Substitutions in a minibinder against a RimJ/RimL family N-acetyltransferase

The target is a bacterial RimJ/RimL family protein N-acetyltransferase.

Target sequence: MTHKIVTERLRLRNWRESDLPVWAAMNADPEVREHLGRLLTPDEAAASMTAFQDDLDRNGFGFWAVEVHSTGEFIGFTGLDRVDEGMPFHGVEIGWRLARSAWGHGYATEAARAVLAYGFDTVELPEILAVTARTNLRSQAVMHRIGMTTDATDDFDDPEPDSPELRRQVLYRRRRDQRD

Starting binder sequence: MYMSRARLRRMRIEYFARQIVALRRAGRRPDLAGYPPEALEVARRFLALPEEERARGAESMIRLVEEVLAA

Folding the sequences together gives this model.
Amino acid sequence: MTHKIVTERLRLRNWRESDLPVWAAMNADPEVREHLGRLLTPDEAAASMTAFQDDLDRNGFGFWAVEVHSTGEFIGFTGLDRVDEGMPFHGVEIGWRLARSAWGHGYATEAARAVLAYGFDTVELPEILAVTARTNLRSQAVMHRIGMTTDATDDFDDPEPDSPELRRQVLYRRRRDQRD
Amino acid sequence: MYMSRARLRRMRIEYFARQIVALRRAGRRPDLAGYPPEALEVARRFLALPEEERARGAESMIRLVEEVLAA
Repeated sequence: MTHKIVTERLRLRNWRESDLPVWAAMNADPEVREHLGRLLTPDEAAASMTAFQDDLDRNGFGFWAVEVHSTGEFIGFTGLDRVDEGMPFHGVEIGWRLARSAWGHGYATEAARAVLAYGFDTVELPEILAVTARTNLRSQAVMHRIGMTTDATDDFDDPEPDSPELRRQVLYRRRRDQRD
Repeated sequence: MYMSRARLRRMRIEYFARQIVALRRAGRRPDLAGYPPEALEVARRFLALPEEERARGAESMIRLVEEVLAA
């Protein structure tokens, strides 16, 4: 079993200190954060990077840094995360966040497909979830492309949204043995 | 991706607690007024742990953050 995931154009890898300037800039970008919540401070960005790497070290999966093979450019993250206690659902979710400059190349779909395969085949998860604001049509399009489905009975409200439009959240699912 | 405010708060407290621990291990005194009180408490408890528990690093830190924030 390898400690990284490789795709046609991408390497999903351990975080590096040199990723932080780009990662912090992404989290201060209102277009990147539009459907996620308030902007993050540099300290919050650094804290998240440390926590994501700790999860990878501890669990063997987590949110990997995403690097483009041909350029060596860090463009964000994708990966798997255990759902926090207190959520109206539980399990493991898939997530991604890419720099605005990396949008429009199919990178999120490419990385997410490889992460799903890893989650089902290596981690042996029976199901993978994805959660996003109802307004986040870009992320929902990726969820559709990677074969995830949603049921309105799973929708829920964030009890303390950063803005009113972020209140309604949608939940997508994919099961390991799905044929649909 | 959904990230709860509680989770972000835990990440931030852990991050600062690690800075405090690193400074004290280097023999330096951090400016305690510049850190969240919860991070100061986590760092204090972490440094008081037995060696084998400190050697667990992130595991022990995460547990202490949860305990301090639950209080």

All structures and outcomes described here are computed predictions, not measurements.

The first candidate puts R7Y and R12W in the binder's first helix and I62W in its fourth, and is disfavored by the calculation. Neither it nor the starting design can be placed reliably on the target, so contacts cannot explain the difference. The starting design remains the incumbent, the best so far and the base for further substitutions.

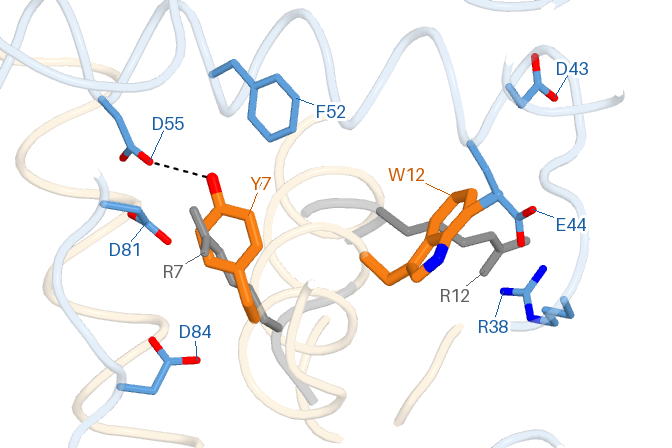
R7Y and R12W, with old side chains gray, new ones orange, and target residues including D43, D55 and D81 blue. Only one of the repeated predictions is pictured each time, with dashes for its possible hydrogen bonds; the discussion ignores those that don't recur across predictions.

R10N and F16Y, both in helix 1, leave predicted affinity about the same. Y16 hydrogen-bonds to target D43, while N10 finds no lasting partner. Neither is kept.

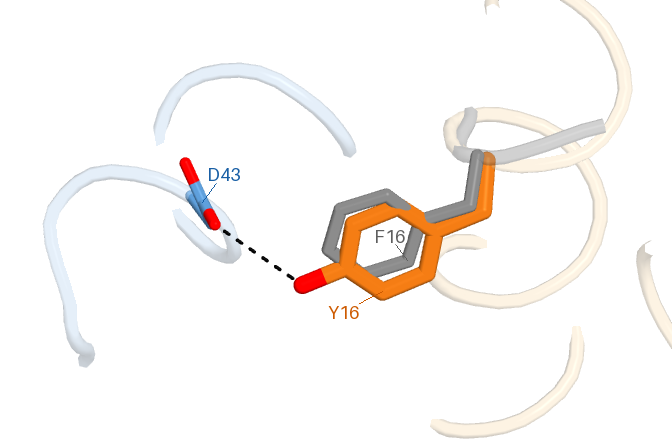
F16Y with target D43.

Combining F16K with R56K in helix 3 and M61A in helix 4 makes little difference to the modelled interface. K16 forms a salt bridge with target D43, and the other two make no consistent contact. The incumbent stays.

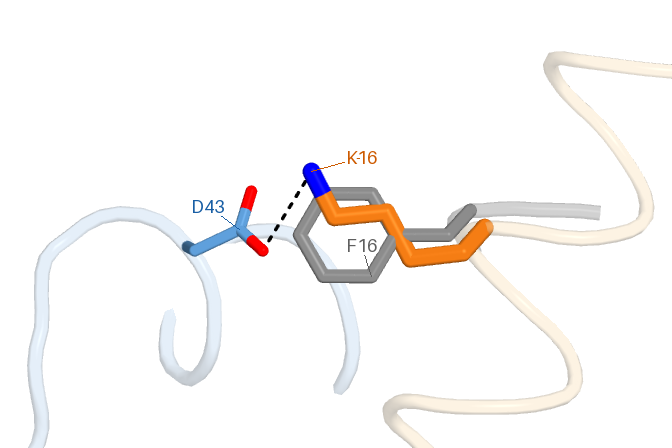
F16K with target D43.

With Y2R in the N-terminal loop and R5L in helix 1, predicted binding is essentially unchanged. R2 packs against target D158, pairs its charge with D158 and D162, and hydrogen-bonds to the E160 backbone, while L5 only grazes target R38. Arginine suits this acidic loop chemically, but the pair is not adopted.

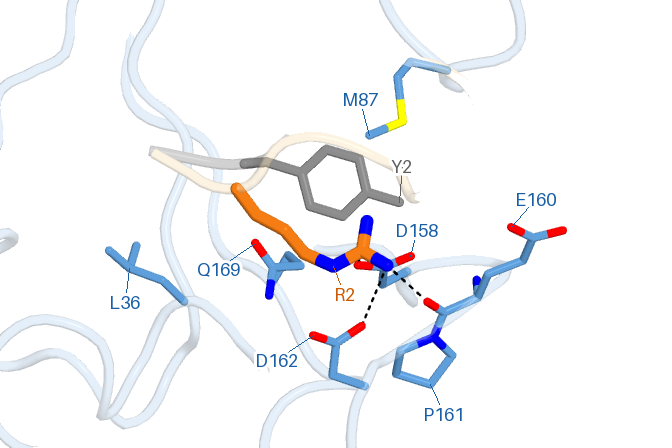
Y2R with target D158, E160 and D162.

Y2R together with R5P is predicted to improve binding. R2 again engages target D158 and the E160 backbone, and P5 now rests against E160. Only position 5 differs from the previous candidate, so proline outperforms leucine here, perhaps because its rigid ring suits the start of a helix and steadies the loop ahead of it. This becomes the incumbent.

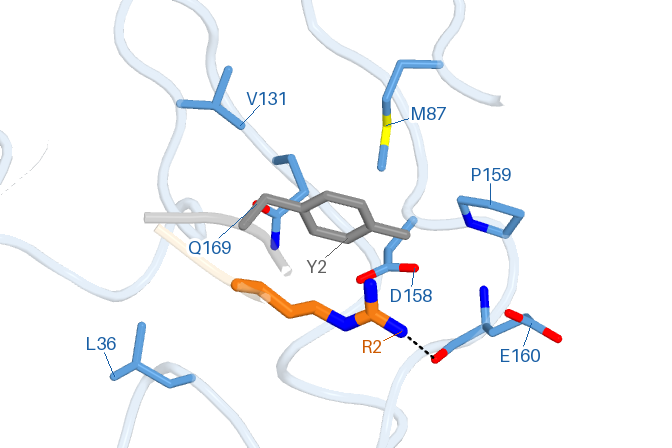
Y2R with target L36, D158 and E160.

Predicted affinity decreases sharply with P5I and M11L. In the incumbent, P5 lies against target E160 and M11, in helix 1, covers A47, S48 and A51 on a target helix. The candidate has no dependable placement. Branched leucine may fit those small residues less well than flexible methionine, but the proline is lost too, and both substitutions are dropped.

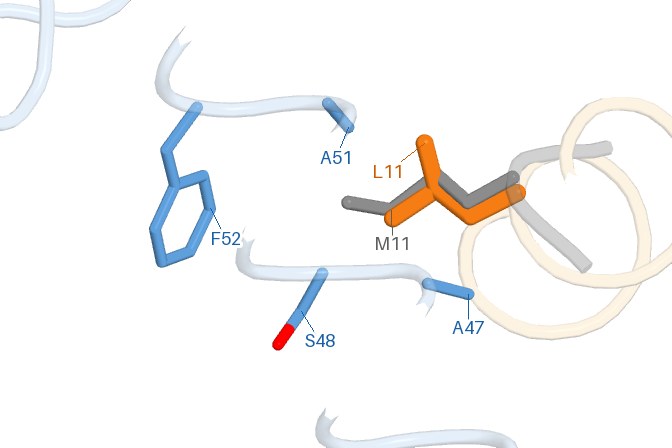
M11L with target A47, S48, A51 and F52.

R7Y and L8H, neighbors in helix 1, are strongly disfavored by the calculation. The incumbent's R7 forms salt bridges with target D55, D81 and D84, and L8 leans on target E44. Tyrosine cannot supply that positive charge, which may be why the binder's position becomes uncertain, although histidine could contribute. Neither is retained.

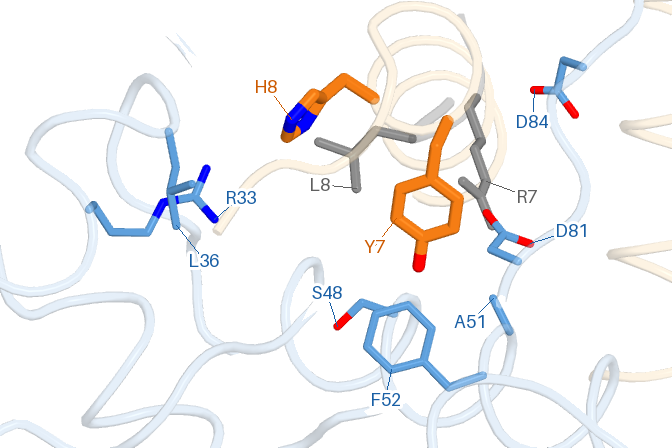
R7Y and L8H with target residues including F52, D81 and D84.

The next candidate, M11Q with Y15R, is predicted to impair binding severely. The incumbent's M11 and Y15, a helical turn apart, together cover target A46, A47, S48 and A51. More polar side chains probably suit this alanine-rich patch poorly, but the model offers no trustworthy arrangement to inspect. The incumbent stands.

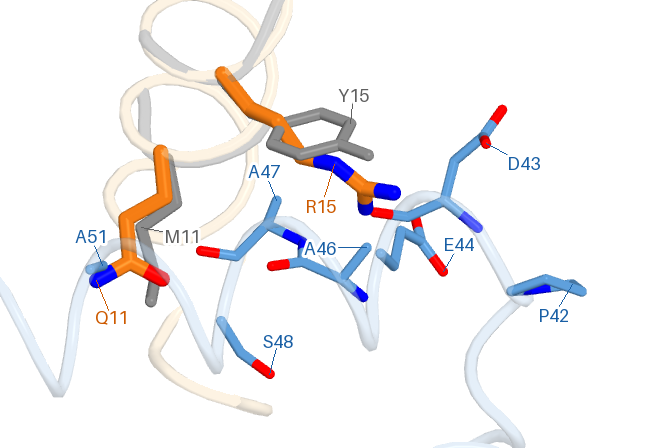
M11Q and Y15R laid onto the incumbent's pose, with target A46, A47, S48 and A51.

With P5E, M11E and Y15F, the modelled interface deteriorates. The original side chains pack against target E160 and the alanine patch, whereas the candidate cannot be docked with confidence. Adding two carboxylates opposite an acidic surface is a plausible cause, and the set is discarded.

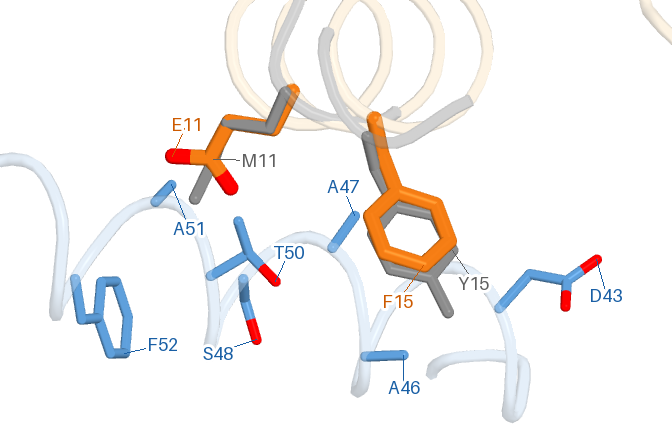
M11E and Y15F with target A46, A47, S48 and A51.

When M11E and Y15F are made with P5 left in place, predicted affinity decreases steeply. The placement is again unreliable, and the contacts do not explain why this fares worse than the version with P5E. Every candidate replacing M11 has lost ground, which suggests that methionine matters, though it never changes alone. The incumbent is unchanged.

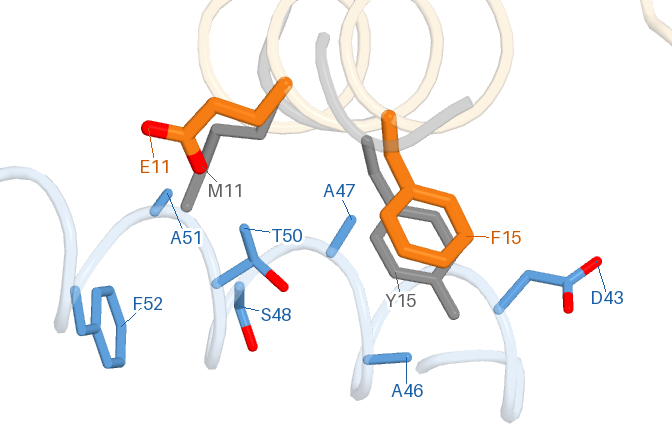
M11E and Y15F with target residues including D43, A47 and T50.

R12L in helix 1, L32E in a loop and E66R in helix 4 are favored by the calculation. Where R12 only brushed target E44 and A47, L12 packs against D43 and E44, presumably along their carbon atoms. R66 gains a salt bridge to target E85, where glutamate had no stable contact, and position 32 has no regular partner before or after. Target D84 also trades its salt bridge from binder R7 to R10, while packing against R7 and gaining a hydrogen bond from binder S4. The credit cannot be divided, and all three substitutions enter the incumbent.

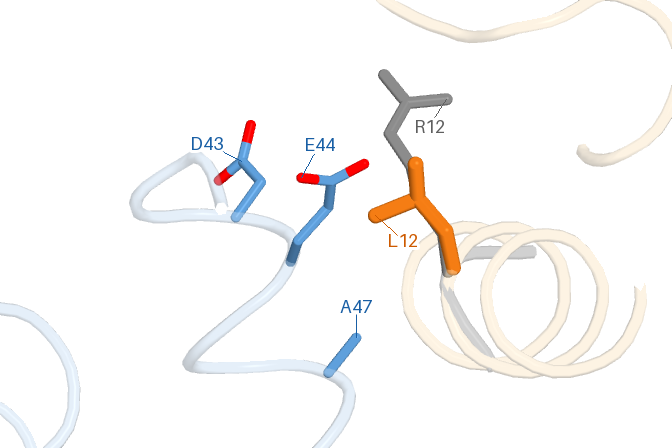
R12L with target D43, E44 and A47.

P5R and R18H, both in helix 1, are predicted to impair binding. R5 exchanges proline's packing on target E160 for a salt bridge with D162, while H18 loses the bridge that arginine made to target D54. The new ion pair apparently does not repay those losses, so P5 and R18 stay.

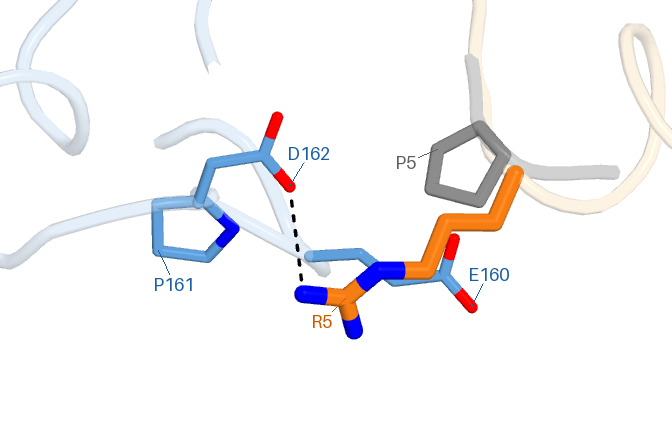
P5R with target E160, P161 and D162.

The modelled interface deteriorates with R2W and R7K. Tryptophan lies against target M87 and D158 but gives up arginine's D158 salt bridge and E160 backbone hydrogen bond. K7 keeps the bridge to target D81 but not the contacts with D55 and D84. Binder S4 and P5 also lose hold of target D84 and E160, respectively. Arginine's broad guanidinium group may be better at serving several partners, and both arginines are retained.

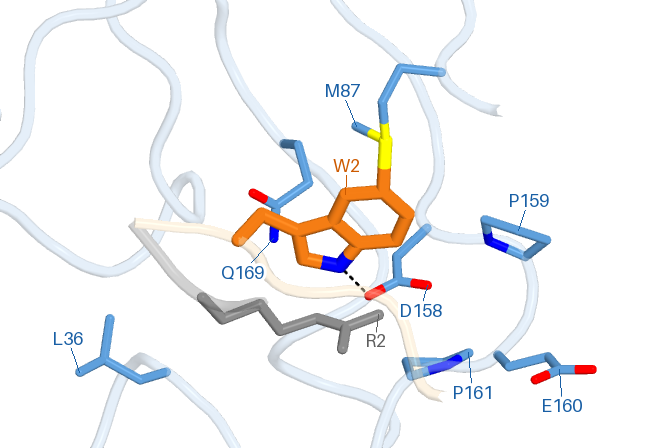
R2W with target M87, D158 and E160.

A6K, L12R and Y15F, all in helix 1, decrease predicted affinity. Position 6 still only skims target E160, and F15 packs on target A46 and A47 as tyrosine did. The clearest change is at 12, where leucine's packing on target D43 and E44 gives way to glancing contacts. That reversal may be the cost, although the missing tyrosine hydroxyl could also matter. None is carried forward.

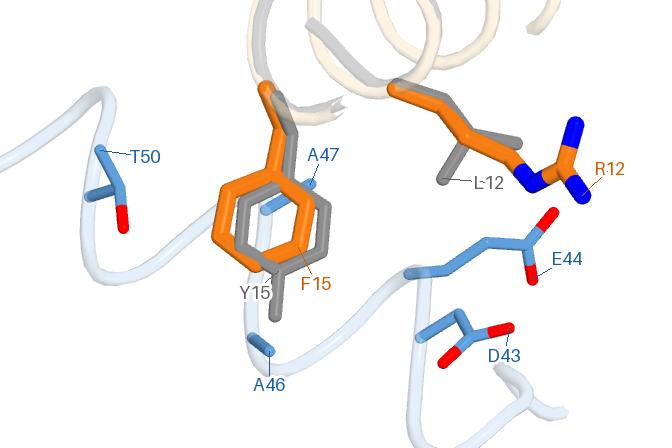
Y15F and L12R with target D43, E44, A46 and A47.

With E14N and F16K in helix 1, the modelled interface improves. E14 held a negative charge close to target D54, and neutral N14, in only faint contact, probably relieves that repulsion. K16 preserves phenylalanine's packing on target D43 and adds a salt bridge. Binder R2, M11 and R18 gain packing on target D158, A47 and T50, respectively, while R7 lets go of target D55 and D84, and L12 of target E44. F16K brought no gain in its earlier combination, so either E14N or the changed background may matter. Both substitutions join the incumbent.

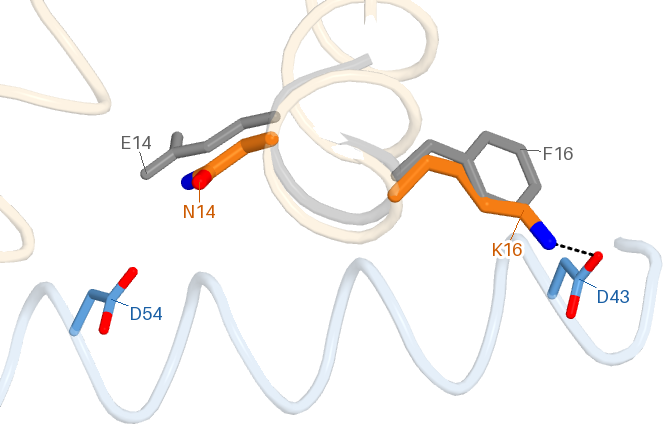
F16K and E14N with target D43 and D54.

Y15R with I62D produces a large decrease in predicted affinity. R15 still lies on target A46 and A47, and D62 replaces isoleucine's packing on target R58 with a salt bridge. Binder R7 regains target D55, while R18 loses target T50. These contacts hardly explain so large a drop, though stripping water from charged groups at two packing sites could be expensive. The candidate is set aside.

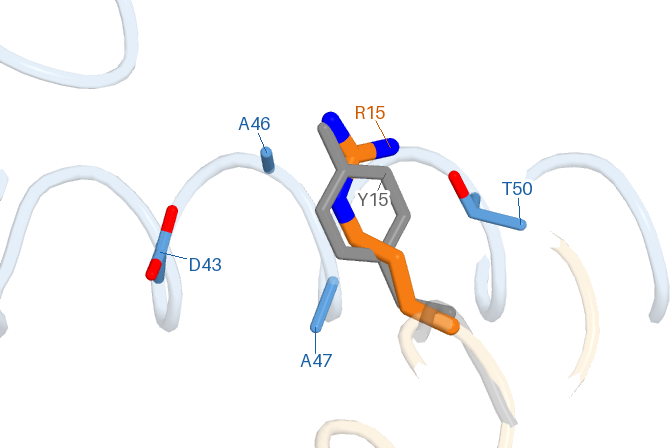
Y15R with target D43, A46, A47 and T50.

M1Q at the N-terminus, with L8F and R18K in helix 1, is disfavored by the calculation. M1 nestles against target F63, D81 and E93, whereas Q1 makes only light contacts in that area. F8 packs on target L40, which leucine scarcely reached, and K18 keeps arginine's contacts with target T50 and D54. Binder N14 gains a hydrogen bond to D54, and binder A58 meets target R58. Since the other contacts hold or grow, losing methionine's packing is the likeliest cause, though it is not tested alone. The incumbent holds.

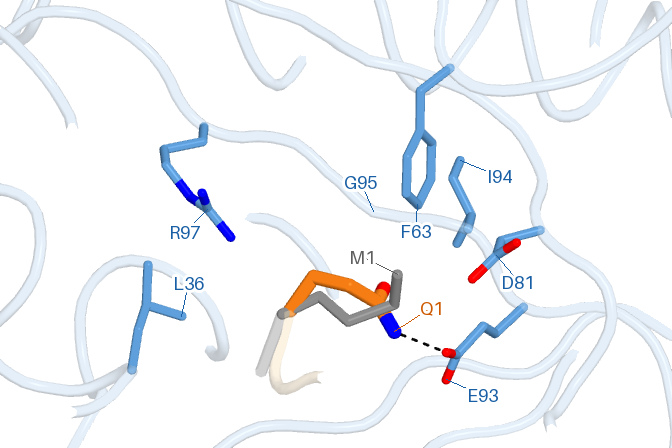
M1Q with target residues including F63, D81 and E93.

The best design overall carries Y2R, R5P, R12L, E14N, F16K, L32E and E66R. The calculation favors it far above the starting design and models its interface with confidence.

Final sequence: MRMSPARLRRMLINYKARQIVALRRAGRRPDEAGYPPEALEVARRFLALPEEERARGAESMIRLVREVLAA

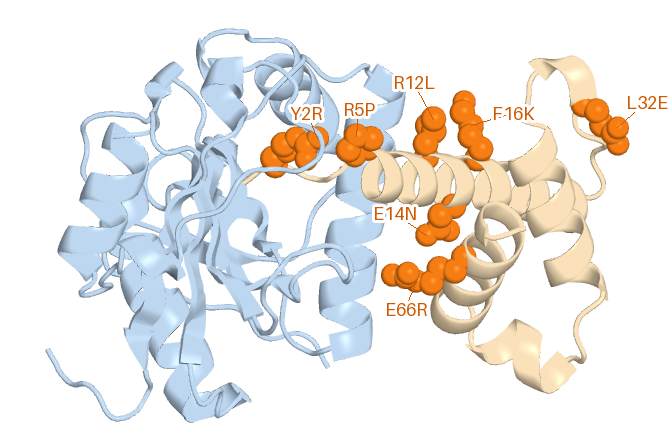
The final complex, with the target pale blue, the binder pale orange, and side chains that differ from the start as orange spheres.

Against this target, the predictions favor a binder whose N-terminal loop and first helix combine well-placed positive charges with uncharged packing. Binder R2, R7, R10, K16 and R18 pair with target D158, D81, D84, D43 and D54, respectively. Arginine appears preferable at 2 and 7, while lysine can make the same contacts at 18.

For packing, the favored design sets M1 against target F63, D81 and E93, M3 against target F52, P5 against target E160, and L12 against target D43. Flexible M11 and aromatic Y15 cover the target's alanine patch, and from helix 4, A58 and I62 rest on target D54 and R58.

Because the substitutions come in groups, the cautions are inferences. The predictions argue against replacing M1 or M11, putting aromatics at 2 or 7, leaving an acid at 14, or placing charge at 11, 12, 15 or 62. Even on this acidic surface, they do not reward a salt bridge that comes at the expense of existing packing.